# Fitting a minibinder to a STAS/SEC14 domain

An arginine flanked by leucines stood out on one helix of the target, a STAS/SEC14 domain-containing protein from Nocardiopsis. It placed a positive charge within a largely nonpolar site, which was addressed here by variants of a 64-residue, three-helix minibinder.

Target sequence: MYQRLERGQGNVVAYEIGDSVTEEEVREILGQLREAVGEHGRIRLLVRMRGWPENATAALTERLRFAKDHFGDIDRYAVVGDHRLAEFLTEATDKVVDMELRHFDHSDEEAAWAWVGGS

Starting binder: SPEAMVARWMAVNPGIIGSINRKGVEAWARGGSPEEIWAAMERQMEKLRKEALAVAEQIDKEDQ

Structure prediction before any mutation:
């Protein structure tokens, strides 16, 4: 399950992601991201994680093609969630990627919105 | 490269972070030591990386 968040406007695209996302839902999200990149060039992404996704590899080929084609088109990426154990992994990946990626706790979601919306 | 493709995918996929965290929480719930919790998380990360790398290598072949 996913929901596109209404607060994401302009070049900011935002989602809430639940416990699982189907292959079809992943393809929908990727299509929306490709459309946003086509319209705005560079985009900012906010993902609110509601739970622990069970199927991390849904639509893996399509996800990898998106990463290959459009990785440089994401300027800022905020992950909002209660994932304290994963913070080290997020920090480590910051060092191998060109985009700014930040993790925010649920209590700090307003800071995440300000950051993706800022200049 | 296939490795760069996978690294980029792992960076932008919150499902990866969630999957790894779930394994850590499960190990902790079983009474795991800090070392066992980290080992469970690392095993999950490596499993996902290997699976993605196999697909990424095929994409690279197809795109040449």
């Amino acid at each position: 399950m996913y929901q596109r968040l209404e607060r994401g406007q302009g070049n900011v695209v935002a989602y809430e992601i639940g416990d699982s996302v189907t292959e079809e839902e992943v393809r929908e999200i990727l299509g929306q991201l490709r459309e946003a990149v086509g319209e705005h060039g560079r985009i900012r992404l906010l993902v609110r994680m509601r739970g622990w996704p069970e199927n991390a590899t849904a639509a893996l080929t399509e996800r990898l093609r998106f990463a290959k084609d459009h990785f440089g088109d994401i300027d800022r990426y905020a992950v909002v969630g209660d994932h304290r154990l994963a913070e080290f992994l997020t920090e480590a990946t910051d060092k191998v990627v060109d985009m700014e990626l930040r993790h925010f706790d649920h209590s700090d979601e307003e800071a995440a919105w300000a950051w993706v919306g800022g200049s | 490269s296939p490795e760069a493709m996978v690294a980029r995918w792992m960076a932008v996929n919150p499902g990866i972070i969630g999957s790894i965290n779930r394994k850590g929480v499960e190990a902790w719930a079983r009474g795991g030591s800090p070392e066992e919790i980290w080992a469970a998380m690392e095993r999950q990360m490596e499993k996902l990386r290997k699976e993605a790398l196999a697909v990424a290598e095929q994409i690279d072949k197809e795109d040449q």

All structures and binding effects were computed, and only experiments could confirm them. Each mutant was compared with the parent sequence, meaning the best design up to that point. Changes always refer to the binder.

## The start of helix 2 and the end of helix 3

G15L was strongly favored by the calculation and became the parent sequence. Glycine, near the start of binder helix 2, had only grazed the target's P53 and A56. Leucine rested against both and also reached the target's V21 and R63, probably filling space that glycine left empty. Elsewhere, binder W9, I17 and E42 gained contacts, while binder A52 lost the target's L60.

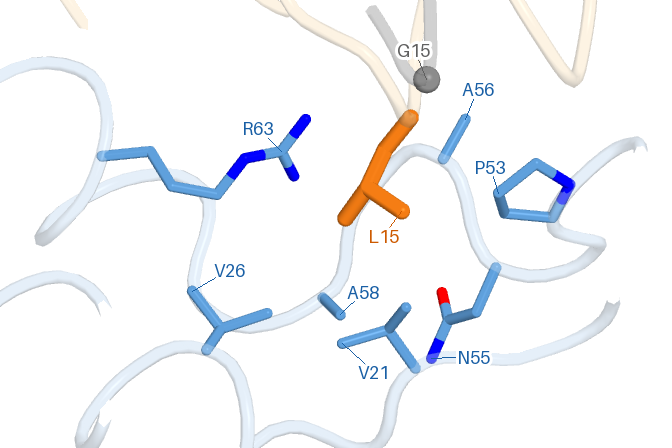
G15L near target V21, P53, A56 and R63, with the old side chain in gray, the new one in orange and target residues in blue. The close-ups each come from a single predicted structure, whose polar contacts are dashed; a bond that most other predictions lack is treated as absent in the text.

D63N made binding less likely in the model, so aspartate stayed. At the end of binder helix 3, it had formed salt bridges with the target's R65 and K68. Asparagine, similar in size but neutral, merely brushed K68, suggesting that the negative charge was what mattered.

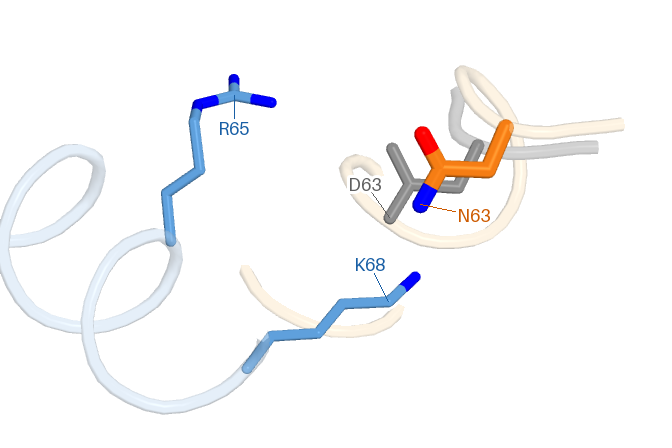
D63N beside the target's R65 and K68.

## Around the target's R63

The calculation favored W9F, which was carried forward. Tryptophan in binder helix 1 had lain against the target's L60, R63, L64 and A67, and phenylalanine kept all but A67. The smaller ring may have fitted more comfortably, although the contacts alone did not explain the gain.

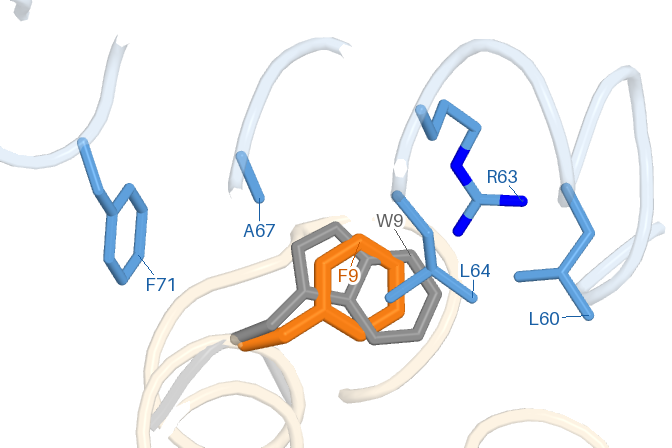
W9F among target residues L60, R63, L64, A67 and F71.

L15K was far less likely to bind, by the model, and was dropped. Of leucine's target partners V21, P53 and R63, lysine retained only P53. Binder V12 also lost its backbone hydrogen bond to the target's Y77. A positive charge was probably a poor match for a nonpolar recess bordered by arginine.

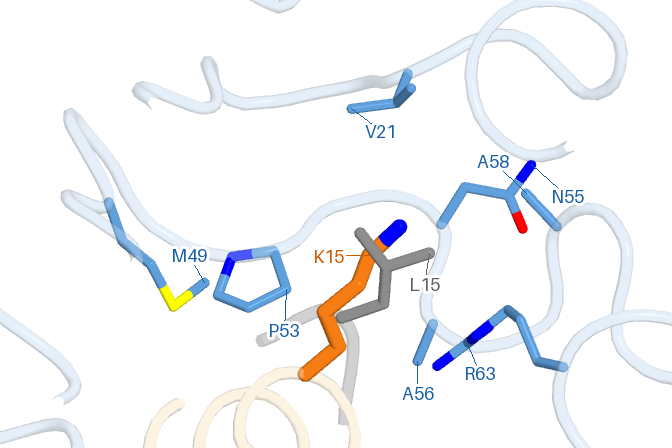
L15K with the target's V21, P53, A56 and R63.

E51L, in binder helix 3, was disfavored and left behind. Glutamate had hardly reached the target's T57 and L60, whereas leucine settled against both. However, binder V55 lost its own contact with L60, so the new packing may have come at a neighbor's expense.

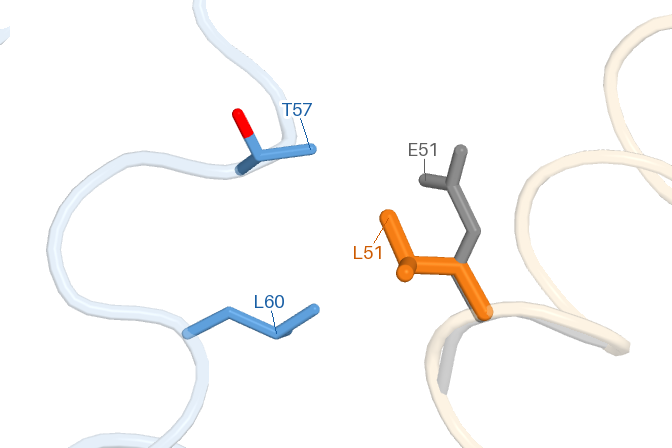
E51L next to target T57 and L60.

With M5L, the model judged binding more likely, and the change joined the parent sequence. Methionine in binder helix 1 had contacted the target's L64 and K68. Leucine held both and added A67. Its branched, less flexible side chain plausibly made a snugger fit against this helix.

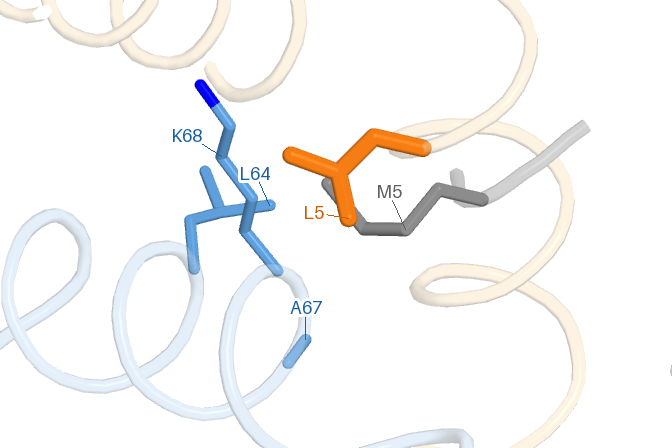
M5L facing the target's L64, A67 and K68.

## Helix 2 and its junction with helix 1

W28Y left the prediction essentially unchanged and was not kept. Both rings, well along binder helix 2, only skimmed the target's R84, consistent with a peripheral position. In helix 1, binder R8 gained the target's V96 while binder A11 lost the target's T93.

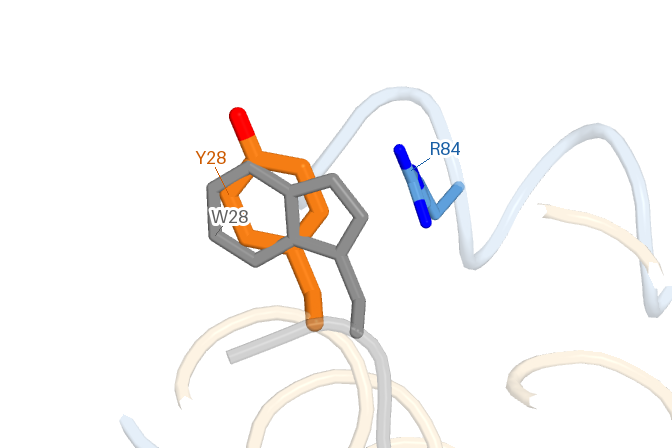
W28Y near the target's R84.

N13D+N21I was favored by the calculation, and both changes were retained. In the binder loop before helix 2, aspartate turned a hydrogen bond with the target's R63 into a salt bridge. Isoleucine at position 21 kept asparagine's contacts with the target's W52 and L85 and added F88, giving these greasy residues a nonpolar partner. Binder R22 also paired with the target's D19. Both changes made chemical sense, but neither was tested alone.

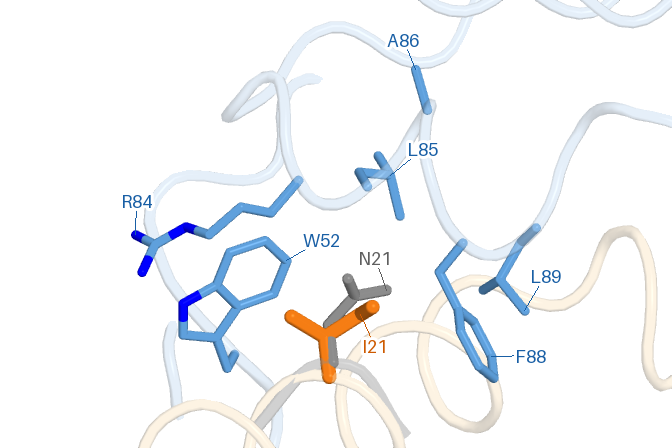
N21I among the target's W52, L85, F88 and L89.

F9K+I16V was strongly disfavored, and the parent sequence stood. Phenylalanine had covered the target's L60, R63 and L64, but lysine lay against A67 and F71 instead. Binder L5 also lost the target's L64, A67 and K68. Position 16 stayed at the fringe of the target's A56 and R63 with either side chain. Trading a ring for a positive charge near R63 seemed the likelier cause, though the pair did not isolate it.

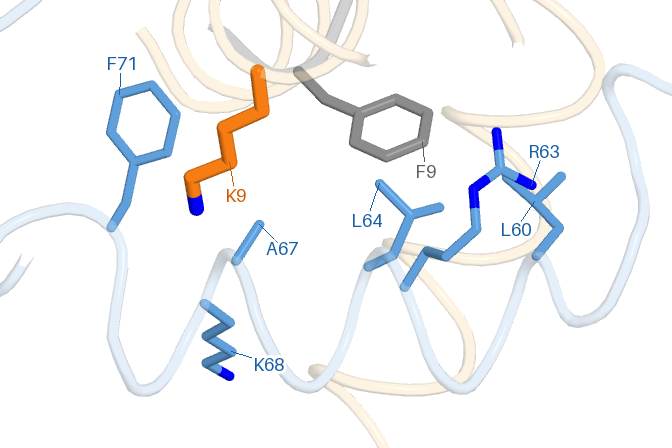
F9K with target L60, R63, L64, A67 and F71.

## The target's W52 loop and the adjoining helix

The model rated G18F+V55T about as likely to bind as the parent sequence, and neither change was adopted. Glycine in binder helix 2 had scarcely met the target's M49, W52 and P53. Phenylalanine engaged them and extended to V79, G81 and H83. In helix 3, threonine preserved valine's contacts with the target's L60, T61 and L64. Either the ring added little, or its benefit was offset, perhaps by threonine's polar hydroxyl sitting between leucines.

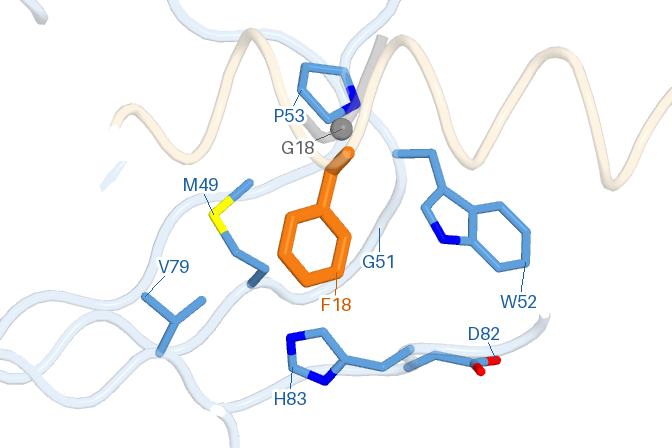
G18F beside target M49, W52, P53, V79 and H83.

L48Y made no appreciable difference to the calculation, so leucine remained. This helix 3 residue had leaned on the target's A56. Tyrosine kept that contact, reached N55 and hydrogen-bonded to the A56 backbone. Such a bond can replace one to water, which may explain the lack of a net gain.

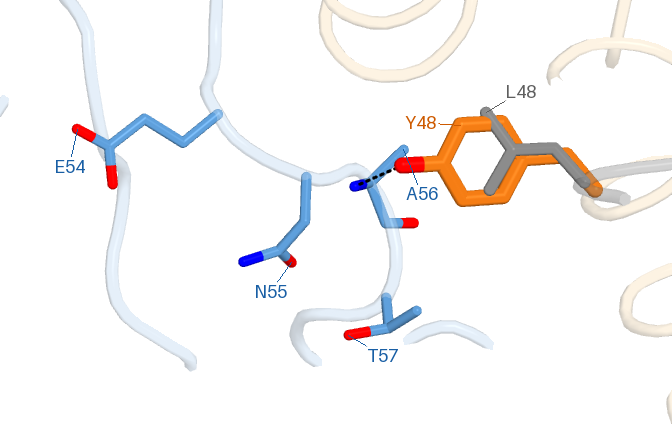
L48Y along the target's E54, N55, A56 and T57.

L5F+I16V came out level in the model and was set aside. Phenylalanine met the same target residues as leucine, L64, A67 and K68, while valine remained as marginal as isoleucine near A56 and R63. A new salt bridge from binder D60 to target K68 brought no evident benefit. That I16V was tolerated here strengthened the suspicion that F9K had caused the earlier drop.

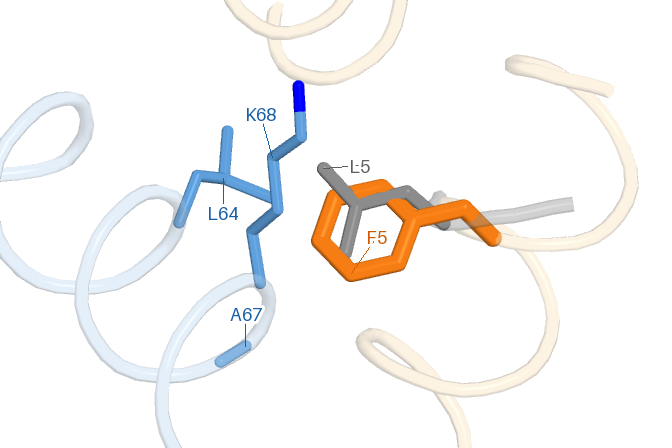
L5F against target L64, A67 and K68.

The calculation disfavored G18I, leaving glycine in place. Isoleucine pressed against the target's M49, W52 and L85, where glycine had offered almost no contact. Meanwhile, binder P14 lost the target's I17, and binder R22 lost its salt bridge to the target's D19. Branching close to the backbone may have disturbed helix 2 more than phenylalanine had in the earlier double mutant.

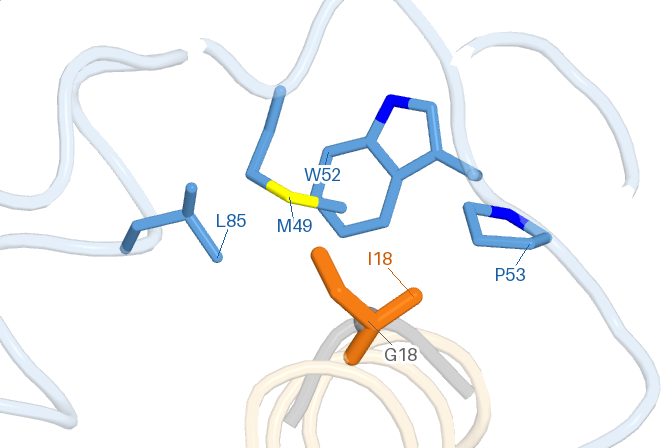
G18I with the target's M49, W52, P53 and L85.

L15I was neither favored nor disfavored, and the parent sequence kept leucine. Isoleucine maintained contact with the target's P53 and R63 and exchanged V21 for A56. Set beside glycine and lysine, this suggested that the recess needed nonpolar bulk more than one exact shape.

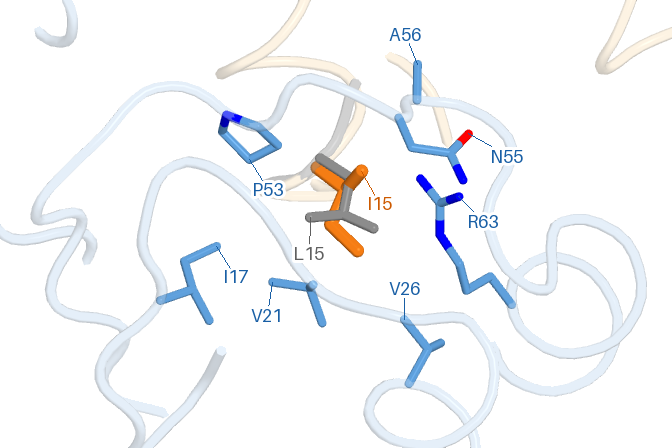
L15I surrounded by target V21, P53, A56 and R63.

## The rim of the interface

W28K+W38R was more likely to bind, by the model, and became the parent sequence. Binder position 28 had no lasting target contact before or after. In helix 3, W38 had rested on the target's F88, a contact that arginine gave up, while binder S19 gained the target's A56. The contacts offered no clear explanation. Charged residues may have suited these outlying positions better than tryptophans, but neither change could be credited separately.

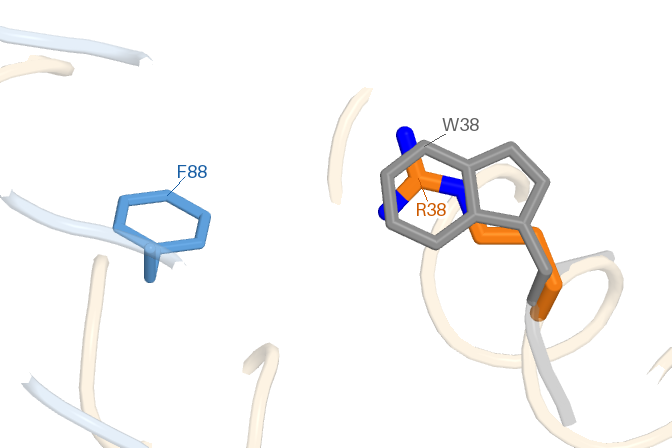
W38R near the target's F88.

L48V left predicted binding about where it was and was not taken up. The shorter valine nearly lost leucine's contact with the target's A56. Since tyrosine had also been neutral, this contact appeared to contribute little.

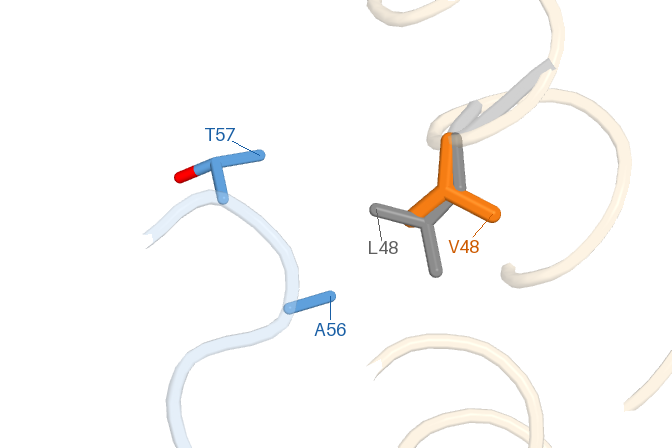
L48V beside target A56 and T57.

## The whole interface

The best design combined M5L+W9F+N13D+G15L+N21I+W28K+W38R. The calculation strongly favored it over the starting binder, and its interface was predicted with confidence.

Final binder: SPEALVARFMAVDPLIIGSIIRKGVEAKARGGSPEEIRAAMERQMEKLRKEALAVAEQIDKEDQ

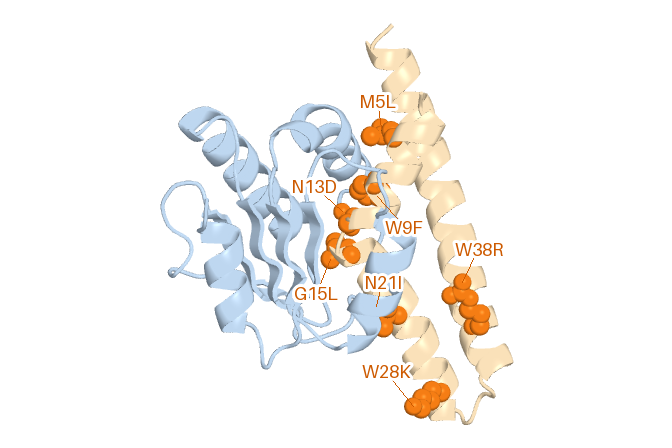
The final complex, with the target in pale blue, the binder in pale orange and side chains that differ from the start as orange spheres.

The predictions favored a nonpolar core, with leucine or isoleucine at binder position 15 against the target's P53 and R63. Along the target helix spanning L60 to K68, they preferred phenylalanine to tryptophan at binder position 9 and leucine to methionine at position 5, where phenylalanine also seemed acceptable. In the final model, binder V55 and I59 covered more of that helix, and binder V12 held a backbone hydrogen bond to the target's Y77.

Around this core, the model favored complementary charge, notably binder D63 facing the target's R65 and K68. Binder D13, opposite target R63, was favored together with binder I21 against target W52 and L85. Lysine and arginine were jointly preferred to tryptophans at binder positions 28 and 38, and position 48 accepted several sizes. The choices to avoid, by these predictions, were glycine or lysine at binder position 15, probably lysine at 9, loss of the charge at 63, and isoleucine at 18 or leucine at 51, whose added packing came with the loss of existing contacts.